# Mutating a minibinder against a YcgL domain protein

Our starting design is a 72-residue minibinder that sets a helix and part of its sheet against the YcgL domain-containing protein VFMJ11_1829 from Aliivibrio fischeri. Nothing here is measured: every structure and every effect on binding is a prediction.

Target sequence: MFCSIYKSTKKQGAYLYIEKKDDFAPVPQELMSMFGTPTMVMVVNLEGRKLASVDVEKVKTAIKENGFFLQLPPPPENLLEKYKKDKAAREEN

Starting design: SLRARLRALREEGMAMAMSLQQRGGFRIQSVTTDEKNEQAYVRLLDPDGDPAVLKAYYDPQGRIRLRLEPEN

This is the structural model for those sequences.
């Protein structure tokens, strides 16, 4: 399976994977609005290839089931740390 | 406009909620807006299955802020 990878100009760290180059029809309009103008990064053959920061099998599954795969940046560490602290405090009370 | 500001809050909240789901083991449950207080809420289950809420709002400088809290 080949896929085309695009980066978001609007959301740093977000990448969009689709099967057909420049065919964004499978992607919900609300997602495209959030993602902004896509800029092509590369075209890759997923067969027998490892991607540095994403599980190839997850990408293939998402494209087959949903028509695309959206990779988002990780949540900020401080947001998660505060949540964990707040939750621990509430459970002690 | 209020409608545009609420849409921006919902979009930023959903973007973060989707990252929490994809990367953090959270599961998105619902999204609502509070027009009176100009906020958006995304309700989630955390990795333990416990309720959480992601709140999106404007700070005094007009910047969108996000806060993730346990929901009880």
């Amino acid at each position: 399976m080949f896929c085309s990878i695009y980066k978001s100009t609007k959301k740093q760290g977000a990448y969009l994977y689709i099967e057909k180059k420049d065919d964004f029809a499978p992607v919900p309009q609300e997602l495209m609005s959030m993602f902004g103008t896509p800029t092509m990064v590369m075209v890759v053959n997923l067969e027998g290839r490892k991607l540095a920061s994403v599980d190839v099998e997850k990408v293939k599954t998402a494209i087959k089931e949903n028509g695309f795969f959206l990779q988002l940046p990780p949540p900020p560490e401080n947001l998660l740390e505060k949540y964990k602290k707040d939750k621990a405090a509430r459970e002690e009370n | 406009s209020l409608r545009a500001r609420l849409r921006a809050l919902r979009e930023e909240g959903m973007a973060m909620a989707m990252s929490l789901q994809q990367r953090g083991g959270f599961r998105i449950q619902s999204v609502t807006t509070d027009e009176k207080n100009e906020q958006a809420y995304v309700r989630l289950l955390d990795p333990d299955g416990d309720p959480a809420v992601l709140k999106a709002y404007y700070d005094p400088q007009g910047r969108i802020r996000l806060r993730l809290e346990p929901e009880n």

The binder's helix runs from the target's Lys11, Leu31 and Met34 to a proline-rich stretch spanning Leu72 to Pro76. The binder's Ser19, Gln22 and Arg23 hydrogen-bond to the target backbone in and beside that stretch. Its strands and loops gather around the target's Tyr83 and pair aspartates with the neighbouring Lys87. Each mutant alters the working design, meaning the best binder so far, and is compared with it.

1. S19A removes a helix hydroxyl that bonds to the target's Pro73 backbone, beside Leu72. Suppose I claim this improves predicted binding: do you agree? Result: disagree; it is about equal, and we keep the starting design. Ala19 rests against the target's Leu72 and Pro75, so nonpolar contact may offset the missing bond.

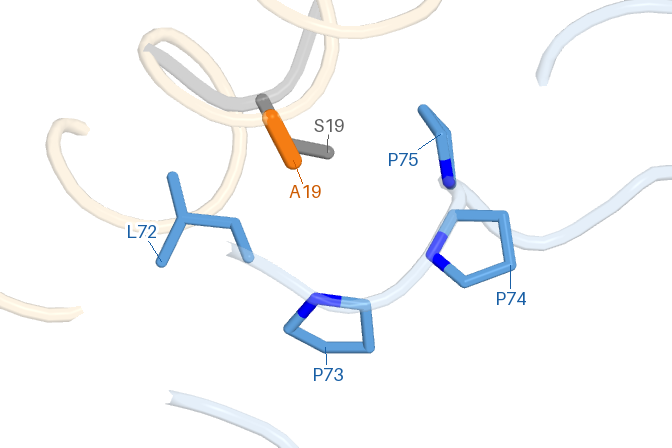
S19A beside the target's Leu72 to Pro75, with the old side chain gray, the new one orange and target residues blue. Here and below, any dashes link polar atoms that lie close in one sampled model; a bond that most other predictions lack is treated as absent in the text.

2. Take A15M and M18R in the helix, with L54V in the sheet. Ala15 touches the target's Met34, Met18 its Leu31 and Leu72, and Leu54 grazes its Leu79. Does this cost us any binding? Result: no, predicted binding improves, and we adopt all three. Met15 spans the target's Lys11, Met34 and Leu72, while Arg18 keeps only Leu31. The longer residue at 15 may help, but its effect is not isolated.

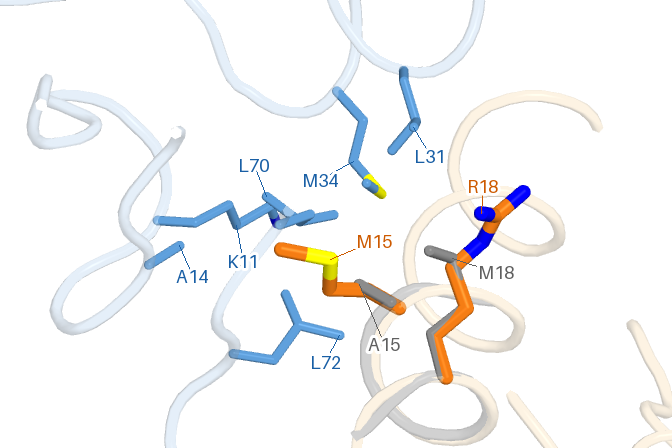
A15M and M18R with the target's Lys11, Leu31, Met34 and Leu72.

3. M15A and R18M undo those helix changes, while R23Y replaces an arginine that bonds to the target's Leu72 backbone and lines Pro73 to Pro75. Does stronger binding follow? Result: yes, in the prediction, and this becomes the working design. Positions 15 and 18 resume their original contacts. Tyr23 preserves the arginine's contacts and also leans on the target's Leu72. A ring plausibly suits this nonpolar stretch, though it does not arrive alone.

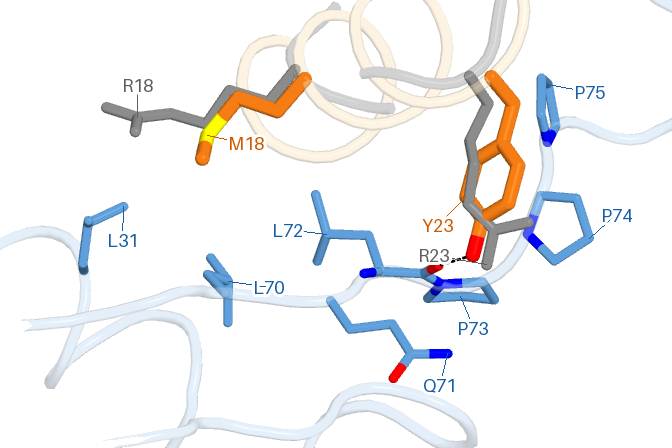
R23Y and R18M with the target's Leu31 and Leu70 to Pro75.

4. Consider the loop mutations K36R and E71D, with V54L. Of the old residues, only Glu71 brushes the target, at Arg90. Is this a stronger binder? Result: no, it is predicted to be equivalent, and we set it aside. None of the new side chains holds a target contact, which may be why.

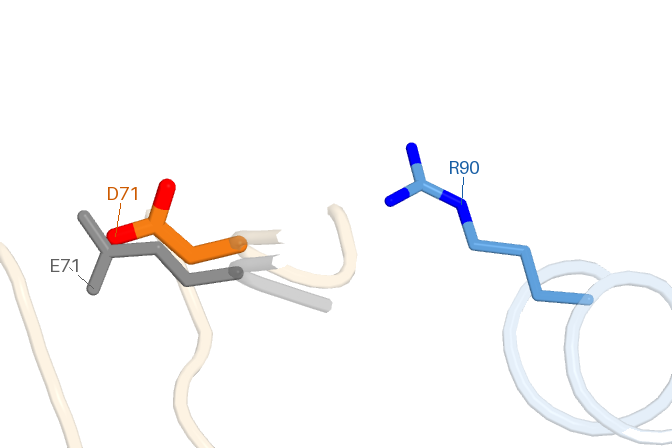
E71D near the target's Arg90.

5. V54L alone lengthens a strand residue with no lasting target contact. How does binding shift, if at all? Result: computed binding stays about level, so Val54 remains. The leucine does not engage the target either.

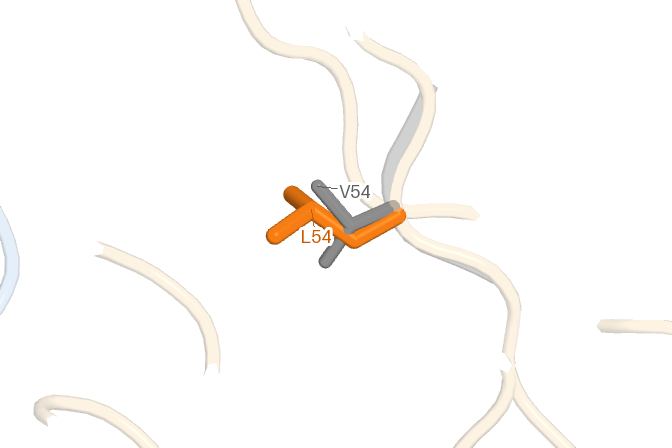
V54L, with no target residue near enough to draw.

6. E11I replaces a helix glutamate bonded to the target's Ser33. With it come Y58L, off the interface, and E71D, at the fringe near the target's Arg90. What do you expect? Result: likely comparable binding, and nothing is carried forward. Ile11 meets the target's Glu30 and Met34, perhaps a fair exchange of hydrogen bonding for packing.

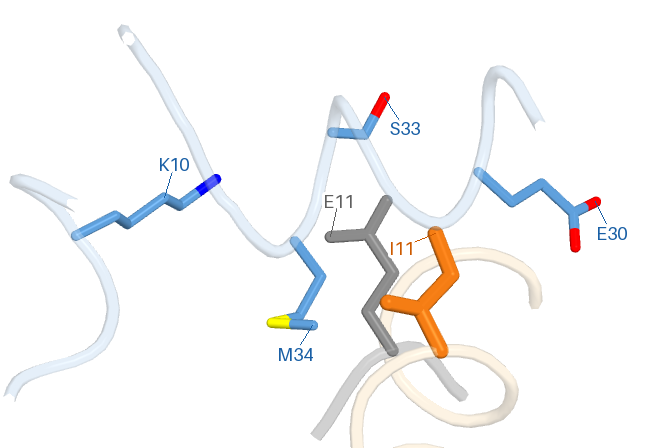
E11I with the target's Lys10, Glu30, Ser33 and Met34.

7. Now combine M16K, S19A and Q22M. Met16 covers the target's Pro75, Pro76 and Leu79, Ser19 bonds to its backbone at Pro73, and Gln22 does so at Leu70 and Leu72. Would you agree that this is a better binder? Result: disagree; predicted binding is far worse. Lys16 retains only the target's Pro76, and neither Ala19 nor Met22 can supply those bonds. Since S19A alone was tolerated earlier, suspicion falls on the new charge, the lost amide or the combination.

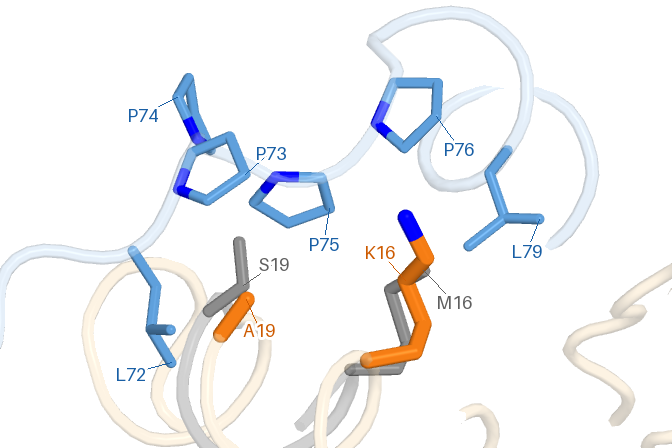
S19A and M16K with the target's Leu72 to Pro76 and Leu79.

8. Y41V, Y57F and Y58F replace strand tyrosines without stable target contacts, and E71D shortens the glutamate skimming the target's Arg90. Is there a price in binding? Result: no, there is a slight predicted gain, and we keep all four. None of the new residues settles against the target, so contacts leave this unexplained.

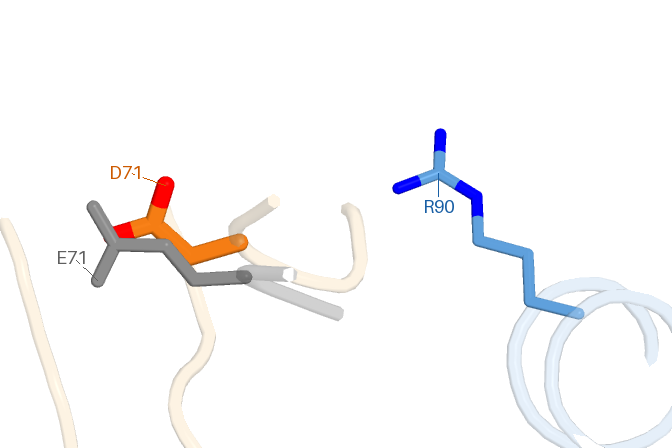
E71D beside the target's Arg90.

9. Y23N removes the ring lying along the target's Leu72 to Pro75. Does this strengthen binding? Result: no, modelled binding roughly matches the working design, which keeps Tyr23. Asn23 bonds to the target backbone at Leu72 and Pro73 and touches Pro74. Extra hydrogen bonding may compensate for reduced packing.

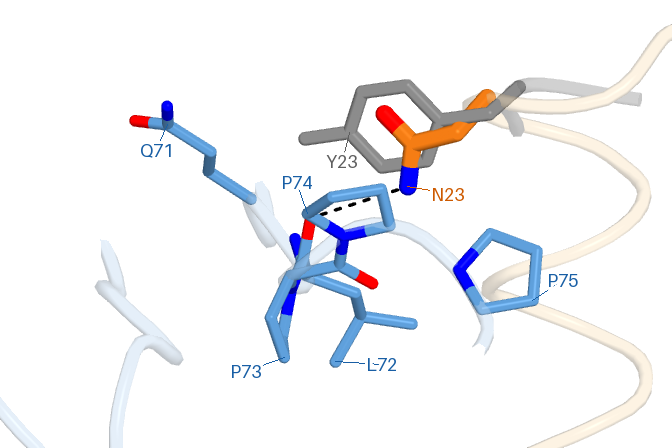
Y23N with the target's Gln71 to Pro75.

10. Try E11K, Q22W and Y23M. Glu11 pairs with the target's Lys10 and contacts Ser33 and Met34, while the binder's Gln22 and Tyr23 hold the backbone around the target's Leu72. Is this mutant stronger? Result: no, it is predicted to be far weaker. No reliable arrangement of the complex emerges, so we cannot read new contacts. Repulsion between lysines and a bulky tryptophan replacing the amide are both plausible causes.

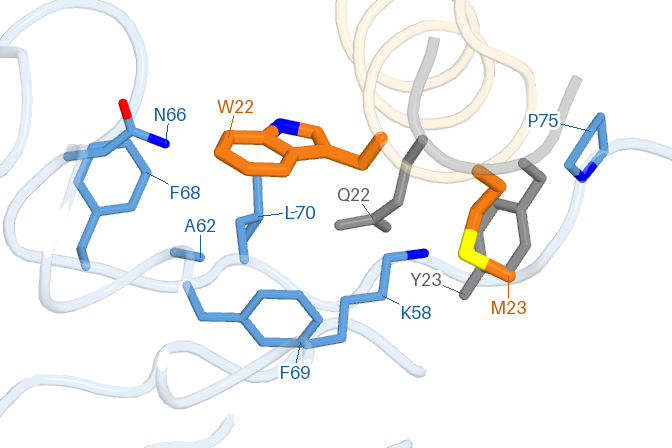
Q22W and Y23M with target residues including Phe69, Leu70 and Pro75.

11. S19M, Q22K and Y23R change the helix residues that bond to the target backbone at Leu70, Leu72 and Pro73. Which way, if any, does binding move? Result: sharply downward in the prediction, with the binder's placement too uncertain to interpret. Arg23 was accommodated in the starting design, so crowding at 19 or losing Gln22 seems a likelier cause.

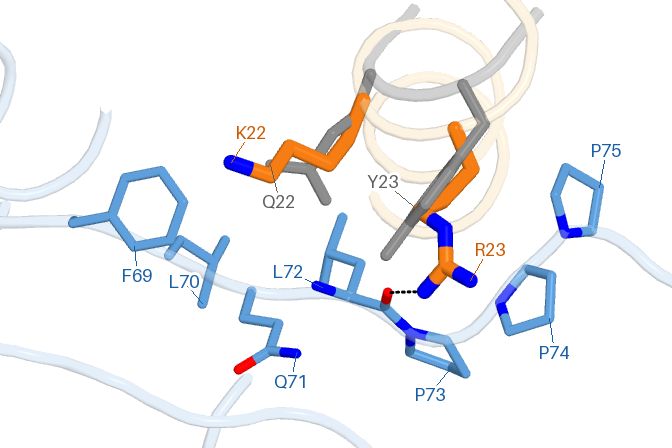
Y23R and Q22K with the target's Phe69 to Pro75.

12. A15I, M18F and D46E each enlarge a side chain. Ala15 touches the target's Lys11 and Met34, Met18 its Leu31 and Leu72, and the strand residue Asp46 its Tyr83 and Lys87. What is your forecast? Result: likely impaired binding. Ile15 and Glu46 keep their partners, but Phe18 loses the target's Leu72. The binder's Glu12, Leu20 and Phe26 also lose contacts, suggesting that added bulk disturbs the overall fit.

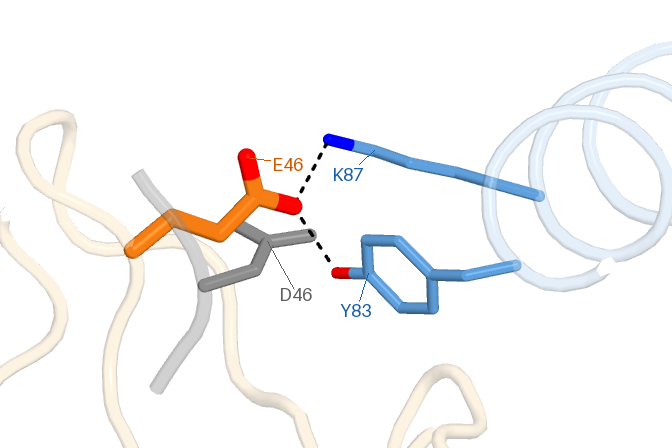
D46E with the target's Tyr83 and Lys87.

13. Here are E11D, S19A, Y23N and Q39I. Glu11 pairs with the target's Lys10, Ser19 and Tyr23 hold its proline-rich stretch, and the strand residue Gln39 has no steady partner. If I call this an improvement, do you agree? Result: disagree; computed binding is far worse. Asp11 keeps the salt bridge, but Ala19 lacks the hydroxyl bond and Asn23 packs less. Losses tolerated separately may compound, although E11D or Q39I could also contribute.

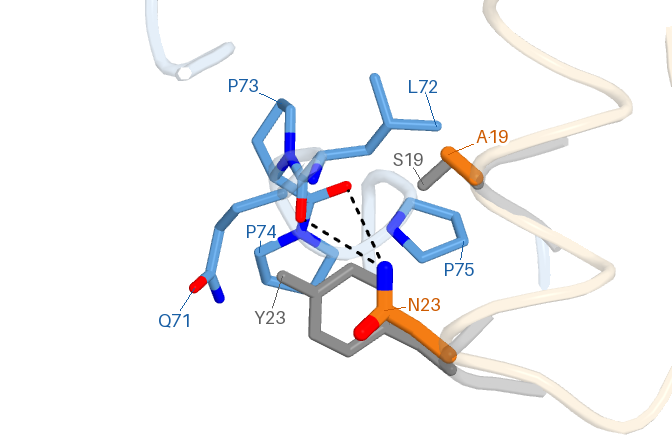
Y23N and S19A with the target's Gln71 to Pro75.

14. E11D shortens that same glutamate, now with V41E and L66F in the sheet. Val41 lies off the interface, and Leu66 only just reaches the target's Leu79. Do we give up any binding? Result: yes, predicted binding falls. The mutated positions keep much the same contacts, while Met18 loses the target's Leu72 and Pro70 its bond to the target's Arg90. An indirect shift is possible, but we cannot assign it to one mutation.

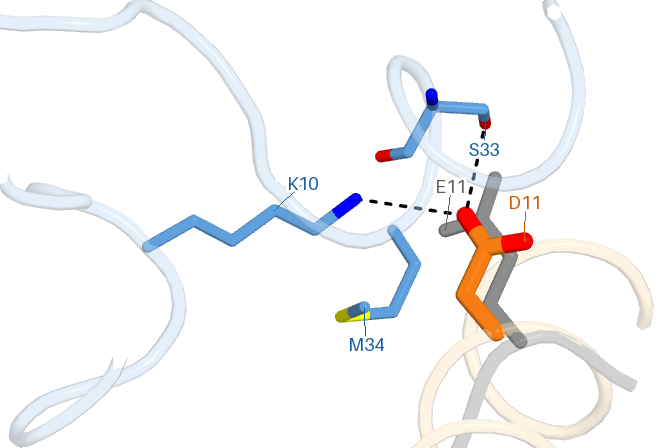
E11D with the target's Lys10, Ser33 and Met34.

15. V54L returns, on a working design that now carries the changes from mutant 8. Val54 still has no regular target contact. Does binding grow stronger? Result: yes, stronger binding is predicted, and we keep it. Leu54 stays off the interface, but the binder's Met14 now meets the target's Glu30, Leu31 and Met34. Because the same mutation was neutral in mutant 5, any benefit may depend on the surrounding sheet.

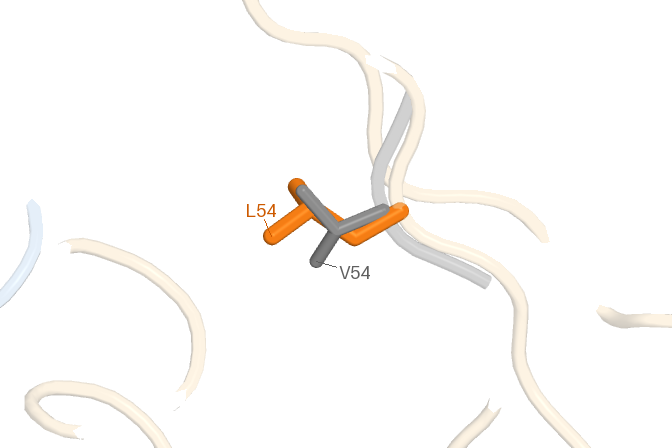
V54L, with no target residue within drawing range.

Mutant 15 is the best of the series, with far better predicted binding than the start and a moderately confident modelled interface. Its net mutations are R23Y, Y41V, Y57F, Y58F and E71D.

Final design: SLRARLRALREEGMAMAMSLQQYGGFRIQSVTTDEKNEQAVVRLLDPDGDPAVLKAFFDPQGRIRLRLEPDN

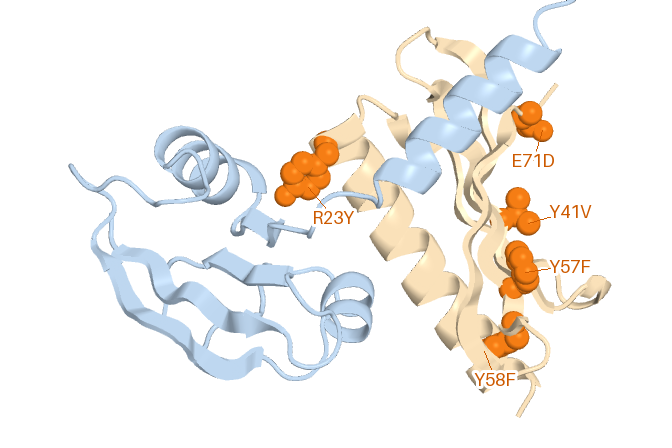
The final complex, with the target pale blue, the binder pale orange and side chains that differ from the start as orange spheres.

So what does this target want? The predictions favor a helix that hydrogen-bonds to its backbone from Leu70 to Pro73, using the binder's Ser19, Gln22 and Tyr23. Alanine at 19 or asparagine at 23 is tolerated singly. Around these, the binder's nonpolar Met14, Ala15 and Met18 cover the target's Leu31 and Met34 patch, while Met16 and Leu20 meet its prolines and nearby leucines.

Further along, the binder's Phe26, Ala52, Leu68 and Pro70 enclose the target's Tyr83, although these positions were never varied. Acidic side chains suit the target's lysines: Glu11 and Glu12 face its Lys10 and Lys11, and Asp46, Asp48 and Asp50 face its Lys87.

The predictions disfavor changing several backbone-bonding residues together, or enlarging positions 15, 18 and 46 at once. Every mutant lacking Gln22 fares far worse, though each carries other mutations too. They favor leaving that glutamine in place, and judging sheet positions such as 54 in the context of the whole design.